User: What surface of this Chloroflexota bacterium N-acetyltransferase does the starting nanobody cover?

Target: MLPIEYPFVSSSELHLGANDSITRDESFFHQGDPIMAYELETRRALLRNITLDDAQEYYDQIWSQPDVMRYLPGGAPRVREQTETYINYFSNHWATHGFGLWGVVIKETSKFVGHCGIQIIQETQEIEVAYAFGKDYWGQGLGSETAHASLRFGFEELGLERIIAIAVPENMASRRIMEKNGMKYQGEKRMVGFDLSYYVLMRHEFVPNNEPYLLRKL

Nanobody: DVQLQESGGGSVQAGGSLTLSCTASGLIRAVVGYGWYRQAPGKERELIATIFSNGATIYKDSVQGRFIITRDNTGDNTKSTVTLQMNRLKPEDTAVYYCNTLGSVGLLFTWGQGTRVTVSS

Predicted structure:
Amino acid sequence: MLPIEYPFVSSSELHLGANDSITRDESFFHQGDPIMAYELETRRALLRNITLDDAQEYYDQIWSQPDVMRYLPGGAPRVREQTETYINYFSNHWATHGFGLWGVVIKETSKFVGHCGIQIIQETQEIEVAYAFGKDYWGQGLGSETAHASLRFGFEELGLERIIAIAVPENMASRRIMEKNGMKYQGEKRMVGFDLSYYVLMRHEFVPNNEPYLLRKL
Amino acid sequence: DVQLQESGGGSVQAGGSLTLSCTASGLIRAVVGYGWYRQAPGKERELIATIFSNGATIYKDSVQGRFIITRDNTGDNTKSTVTLQMNRLKPEDTAVYYCNTLGSVGLLFTWGQGTRVTVSS
């Protein structure tokens, strides 16, 4: 497996307003400890932890859907039981690093519609902004809204210097979200076994917008 | 891009032990975790143990304390071996056992044929 090098969240930084857990293995020994350190509200969405209670809807919206999955690297539908493995992985990422992917819930309807957030790419140790939504929620600005909030969290709360994004080249919608958020195309890059469009945003280039942004530390 | 082969199944009396093995080859540097699943007769396939690339493990309550998932730390980036040590086996552990992977960007890997474990009382 790829080493974890960048960015590395220290326990001291987590304690001062970022996540606090880099020096501990908390996945097993801290029963009842919080798995997720933050929630985030945008205009339309609550970004909250993904739990096993979400598994069926997450599967139905994302992992079972050929139209959604074709735009992810290696894109084919998954089987239901793999969804729980992904949920456990995302929960472990939060516990280990103090950041990760959130589930996206539409506030008006309380519907779980996908995920958005920032996470470590194991192969390269770069931090990516990542998002996926059920097909019924495409074309409504939700991706741009939640991705922007996720970038703001990474730069402002976590103090990250650099966030990347990747997409299969034909995923024009995802690439437009990246561009709308000021991410700069850096060419095609071979990552995770695929040739992917590669985008970068540096902290000094990030310009927060005036949209609603309510971050809660848990 | 990742090929998986399970082995190590067999018949054992209750209270006994078995070690299952899963060999992964191909693009394994994109894999962020491995899981063991099982499917008992007439039941759905269930995830019972996970090991992540950082070494963290998660177990279903029904196997916690009896099963141990581990991964080979040889440094060979072309192959990886994941094992499931099953101790204090019970008749209800009778199932076909499967391994599978989790890619960092959701890579799908086909299920293999699995390896059958039969625990007699």
């Amino acid at each position: 497996m790829l080493p974890i090098e960048y960015p590395f969240v220290s326990s001291s930084e987590l304690h001062l307003g970022a996540n606090d857990s880099i020096t501990r293995d908390e996945s097993f020994f801290h029963q009842g400890d919080p798995i997720m350190a933050y929630e985030l509200e945008t205009r339309r969405a609550l970004l909250r932890n993904i739990t096993l209670d979400d598994a069926q809807e997450y599967y139905d919206q994302i992992w079972s859907q050929p139209d959604v999955m074709r735009y992810l690297p290696g894109g084919a539908p998954r089987v239901r039981e793999q969804t729980e493995t992904y949920i456990n992985y995302f929960s472990n990422h939060w516990a280990t690093h103090g950041f990760g992917l959130w589930g996206v819930v539409i506030k008006e309807t309380s519907k779980f519609v996908g995920h958005c957030g920032i996470q470590i790419i194991q192969e390269t140790q770069e931090i990516e902004v990542a998002y996926a939504f059920g097909k019924d929620y495409w074309g409504q600005g939700l991706g741009s809204e939640t991705a922007h909030a996720s970038l703001r969290f990474g730069f402002e709360e976590l103090g990250l210097e650099r966030i990347i994004a990747i997409a299969v080249p034909e995923n024009m919608a995802s690439r437009r979200i990246m561009e709308k958020n000021g991410m700069k195309y850096q060419g095609e890059k071979r990552m995770v076994g695929f040739d992917l469009s590669y985008y970068v945003l540096m902290r000094h280039e990030f310009v927060p917008n005036n949209e609603p942004y309510l971050l809660r530390k848990l | 891009d990742v090929q998986l082969q399970e082995s190590g199944g067999g018949s054992v009396q209750a209270g006994g032990s078995l070690t299952l093995s899963c060999t992964a080859s191909g693009l394994i540097r994109a894999v962020v975790g491995y899981g063991w699943y099982r499917q008992a007769p007439g039941k759905e396939r269930e995830l019972i143990a996970t090991i992540f690339s950082n070494g963290a493990t998660i177990y279903k309550d029904s196997v916690q304390g009896r099963f141990i998932i581990t991964r080979d730390n040889t440094g060979d980036n072309t192959k990886s071996t994941v094992t499931l040590q099953m101790n204090r086996l019970k008749p209800e552990d009778t199932a076909v056992y499967y391994c599978n992977t989790l890619g960092s960007v959701g890579l799908l890997f086909t299920w293999g044929q699995g390896t059958r474990v039969t625990v007699s009382s």

Advisor: It covers a helix running from the target's Glu81 to Asn92, plus loops around Pro73, Gln122 and Val192. Numbering is sequential along each chain, with no antibody scheme. All structures and binding effects here are computed, not measured.

User: Were the binder to carry F52K, how would it fare?

Advisor: Likely far worse. Phe52 in CDR2 lies against the target's Asn88, Tyr89 and Asn92, and with lysine no reliable pose emerges. A flexible, charged chain probably replaces that flat ring poorly.

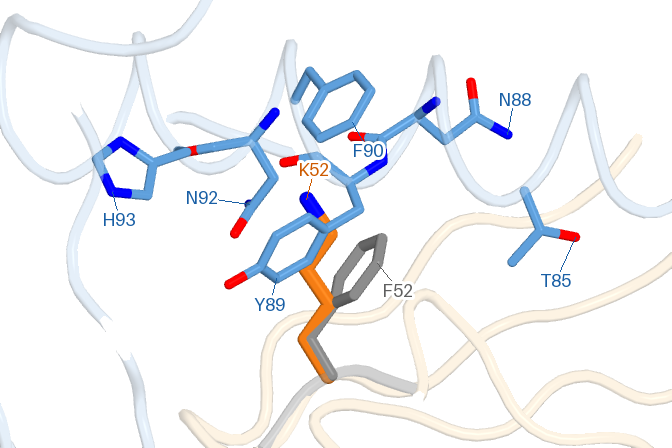
F52K overlaid on the earlier pose near target Asn88, Tyr89 and Asn92, with the old side chain gray, the new one orange and target residues blue. Dashes in these pictures mark polar contacts in a single prediction; the text counts only contacts that most of the models share.

User: Should I expect G33L, A56N and V105T to change binding?

Advisor: Yes, for the better, by prediction, and all three carry forward. Leu33 in CDR1 reaches target Thr85 and Tyr89, where glycine made no steady contact. Asn56 in CDR2 hydrogen-bonds to target Asn92, which alanine only grazed. Thr105 in CDR3 loses valine's packing on target Pro73 and Val192. The binder also shifts, so no single mutation earns the credit.

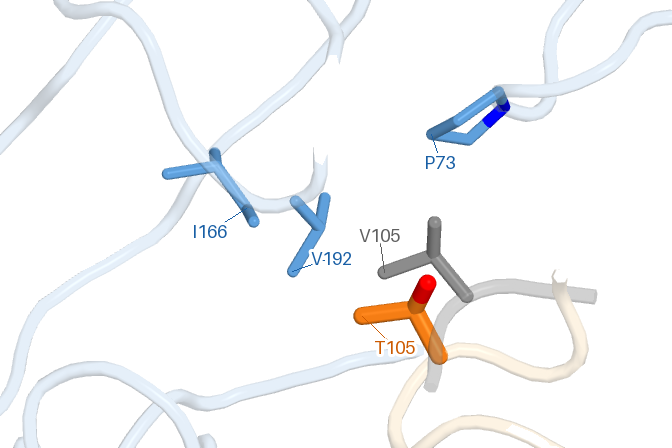
V105T near target Pro73, Ile166 and Val192.

User: Would F52N, L102P and S104N be expected to raise or lower binding?

Advisor: They are predicted to lower it sharply, with no dependable pose. Phe52's ring goes, as does the CDR3 Leu102 side chain covering target Thr85, Tyr86 and Tyr89; Ser104 had only light contacts. Proline may also distort the loop, but the effects are inseparable.

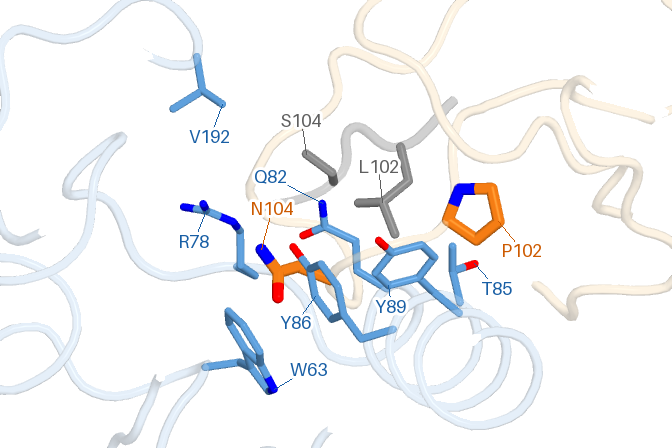
S104N and L102P overlaid on the earlier pose near target Thr85, Tyr86 and Tyr89.

User: Do V31I, N54D and G106F leave predicted binding intact?

Advisor: Yes, and they are expected to improve it, giving the best design so far. Ile31, like valine, brushes target Gln122. Asp54 keeps a hydrogen bond to target Thr96 and adds one to Asn92. Phe106 in CDR3 has no steady contact in this shifted pose, so its contribution is unclear.

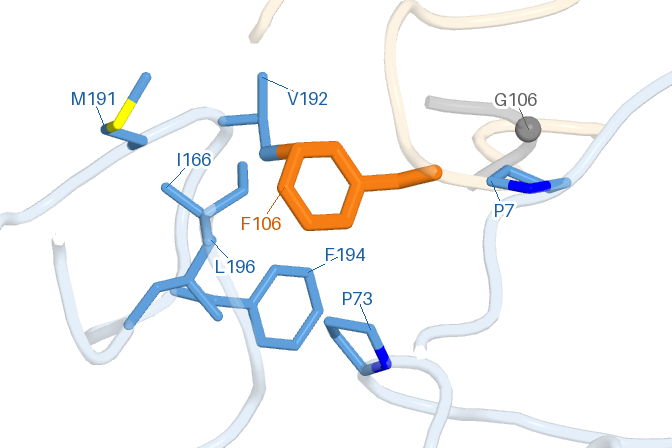
G106F near target Pro73, Ile166 and Leu196.

User: How would the binder fare with F52W, D54K and L102G?

Advisor: Likely far worse, with no trustworthy pose. Tryptophan enlarges the ring at the target helix, lysine replaces the aspartate bonded to target Asn92 and Thr96, and glycine removes the packing on target Tyr86 and Tyr89. Any could be responsible.

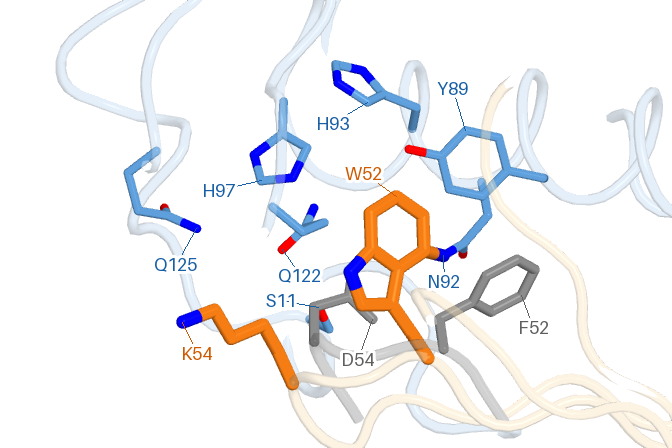
F52W and D54K near target Tyr89, Asn92 and His93.

User: Should I expect G103N to change binding?

Advisor: Yes, for the better in the model, so it stays. Glycine had no steady contact, and Asn103 merely skims target Val192. The binder resettles, bringing its Leu27 and Ala30 against target Glu123. Replacing glycine may stiffen CDR3; direct contact explains little.

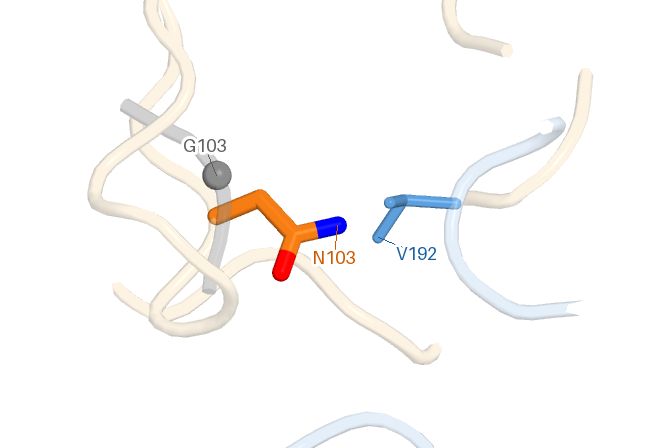
G103N near target Val192.

User: Would R29S be expected to raise or lower binding?

Advisor: Neither; it is predicted to stay about the same, and Arg29 remains. Serine gives up this CDR1 residue's salt bridge to target Glu123 and only brushes Gln122, suggesting the charge pair adds little.

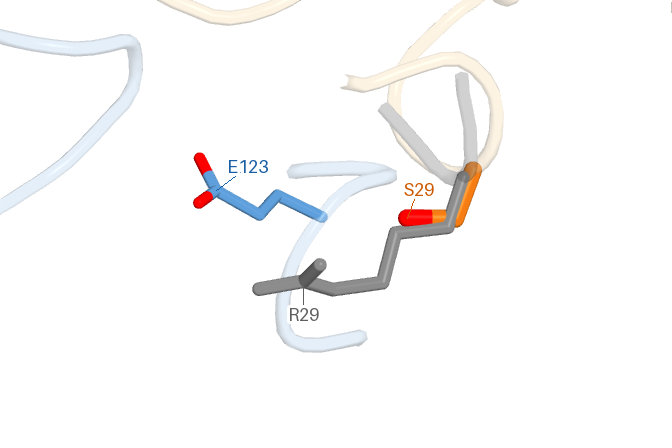
R29S near target Glu123.

User: Do D54N and N103A leave modelled binding intact?

Advisor: Yes, with a predicted improvement, and both are kept. The restored Asn54 bonds to target Thr96 but not Asn92, Ala103 still skims target Val192, and the binder's Leu102 regains target Thr85. These small differences don't clearly explain the gain.

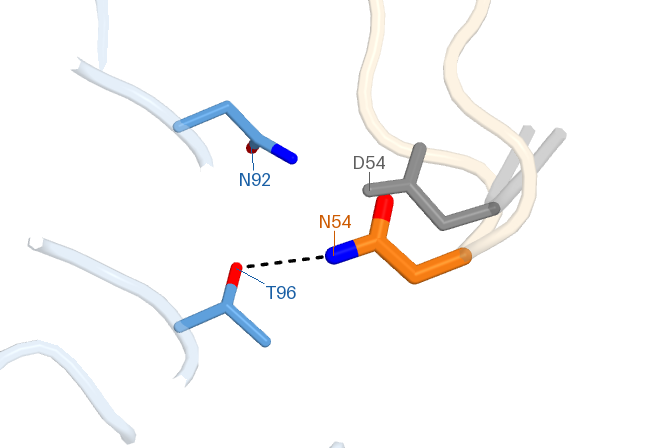
D54N near target Asn92 and Thr96.

User: How would L107I fare against the best design so far?

Advisor: Likely far worse. Leu107 in CDR3 nestles among target Trp63, Tyr86, Tyr89 and Phe90. Isoleucine keeps the backbone hydrogen bond to target Arg78 but loses that packing, and the binder moves. It is equally hydrophobic, so branching nearer the backbone probably spoils the fit.

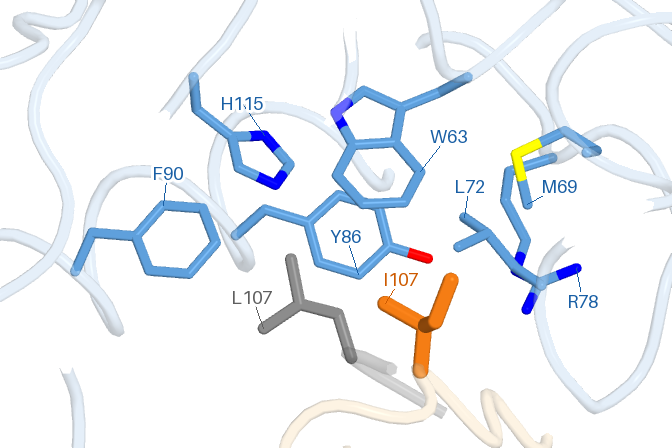
L107I near target Trp63, Tyr86 and Phe90.

User: Should I expect F106I to change binding?

Advisor: Yes, much for the worse, by prediction. In the best design so far, Phe106 sits against target Leu72, Pro73, Ile166, Ala167 and Leu196. Isoleucine retains only Pro73, and a new backbone bond to target Arg78 doesn't compensate. This hydrophobic pocket seems to need the ring's reach.

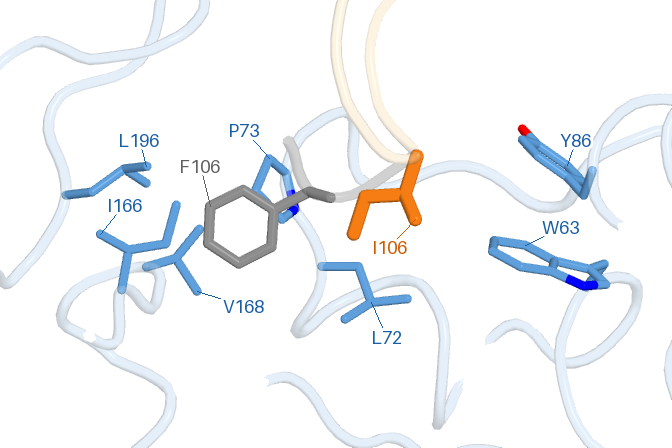
F106I near target Leu72, Pro73, Ile166 and Leu196.

User: Would L27V, I58F and S104H be expected to raise or lower binding?

Advisor: Lower it greatly, the model predicts. Val27 in CDR1 loses target Val192, and Phe58 in CDR2 loosens contact with target Asn88. Ser104 hydrogen-bonds to target Gln119, Ile120 and Gln122; histidine keeps the Ile120 bond and adds bonds to target Tyr89 and Glu128. Its bulk may displace the loop, though it isn't tested alone.

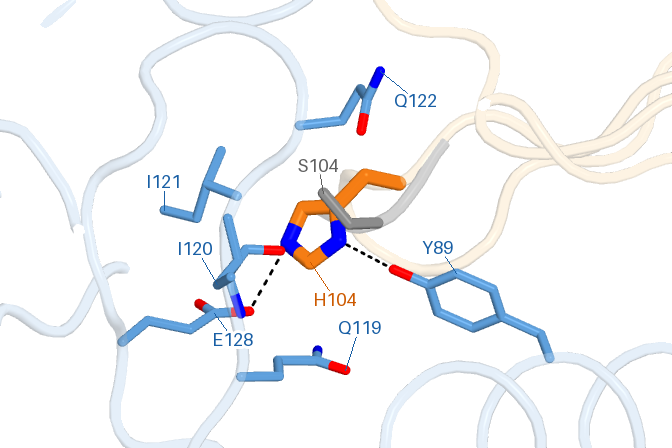
S104H near target Tyr89, Gln119, Ile120 and Glu128.

User: Is L108V expected to leave binding intact?

Advisor: No, it is predicted to impair it. Leu108 in CDR3 only grazes target Pro73, Arg78 and Val192. Valine gains packing on target Phe194, but the binder shifts and its Ser104 loses bonds to target Gln119 and Ile120. Leucine may help position the loop.

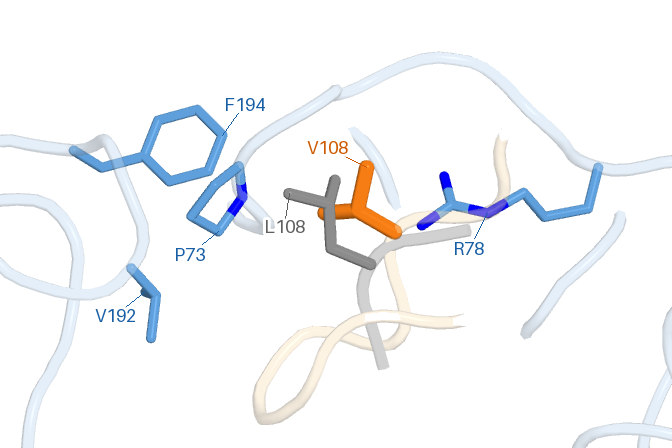
L108V near target Pro73, Val192 and Phe194.

User: How would the binder fare with L27Y and V32L?

Advisor: Likely worse. Both larger CDR1 residues keep their partners: target Val192 for Tyr27, target Tyr89 and Gln122 for Leu32. The extra bulk may force the accompanying shift, which costs the binder's Ser104 its bond to target Gln119.

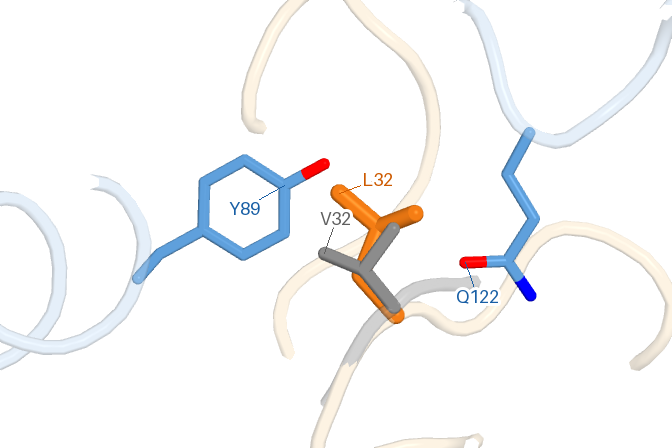
V32L near target Tyr89 and Gln122.

User: Should I expect L27E to change binding?

Advisor: No, predicted binding holds about level, and Leu27 stays. Glutamate still rests on target Val192 and hydrogen-bonds to the backbone there and at Gly193. Losses elsewhere, including the binder's Ser104 bond to target Ile120, may offset that.

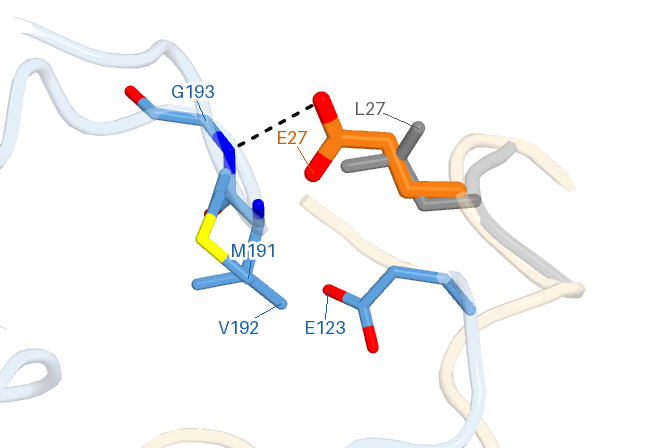
L27E near target Val192 and Gly193.

User: Would I58S, T105E and F109Q be expected to raise or lower binding?

Advisor: They are predicted to lower it. Ser58 barely reaches target Asn88. Glu105 touches more than threonine, adding target Ile121, Ile166 and Met191, but brings negative charge near target Glu123. Gln109 in CDR3 keeps phenylalanine's partners, target Gln82, Thr85 and Tyr86, and hydrogen-bonds to Gln82. Charge repulsion and reduced hydrophobicity are both plausible causes.

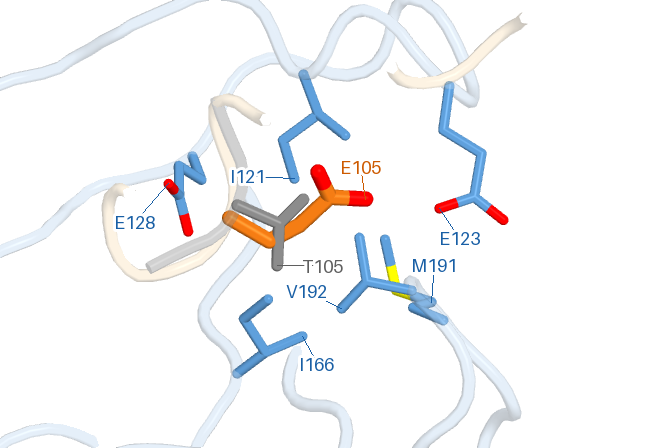
T105E near target Ile121, Glu123 and Ile166.

User: Do S53A, S104V and L108A leave computed binding intact?

Advisor: No, they are predicted to impair it severely. Ala53 loses serine's slight contact with target Gln122, and Ala108 only brushes target Arg78. Val104 has no hydroxyl, and the bonds to target Gln119, Ile120 and Gln122 all vanish. That is the clearest loss, though the other mutations may contribute.

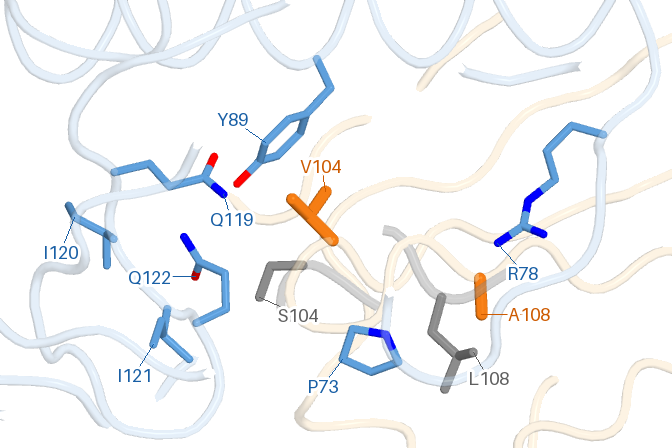
S104V and L108A near target Arg78, Gln119, Ile120 and Gln122.

User: How would the binder fare with R29Q?

Advisor: Likely on par, so it isn't adopted. Glutamine trades the salt bridge for glancing contact with target Gln122 and Glu123. As with serine, the positive charge appears dispensable.

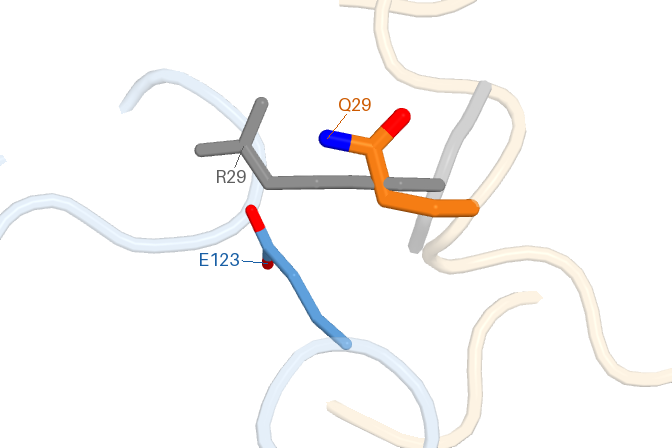
R29Q near target Glu123.

User: Which design is best overall?

Advisor: The one carrying V31I, G33L, A56N, G103A, V105T and G106F. It is predicted to bind far better than the start, with a confidently modelled interface.

Sequence: DVQLQESGGGSVQAGGSLTLSCTASGLIRAIVLYGWYRQAPGKERELIATIFSNGNTIYKDSVQGRFIITRDNTGDNTKSTVTLQMNRLKPEDTAVYYCNTLASTFLLFTWGQGTRVTVSS

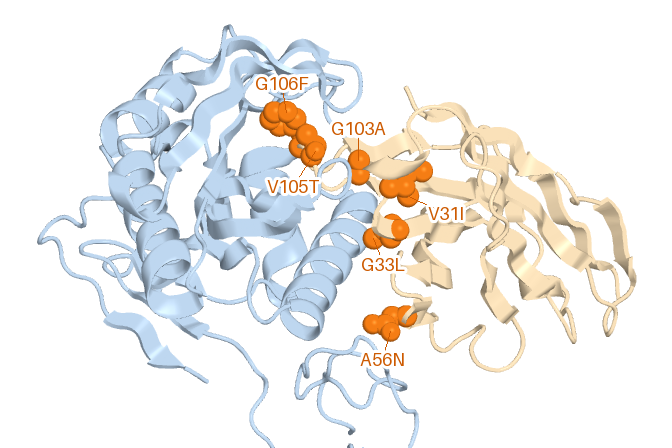
The final complex, with the target pale blue, the binder pale orange and side chains differing from the start as orange spheres.

User: What does this target want from a binder?

Advisor: The predictions favor closely fitted hydrophobic residues in CDR3: Phe106 in the target pocket around Pro73, Ile166 and Leu196, and Leu107 among the target's Trp63, Tyr86, Tyr89 and Phe90. Isoleucine is a poor substitute at either, and the binder's Leu108 is preferred to valine.

Along the target helix, they favor the binder's Phe52, which lysine cannot replace. Evidence from combined mutations also supports its Leu33, Leu102 and Phe109 for packing and Asn56 for hydrogen bonding, along with a small, polar Ser104 beside target Gln119 to Gln122.

Binder position 29 tolerates neutral polar residues, and 27 accepts glutamate. The predictions argue against glycine at binder position 103 and, more tentatively, negative charge at 105, near target Glu123. Above all, avoid gaining a new contact at the cost of displacing CDR3.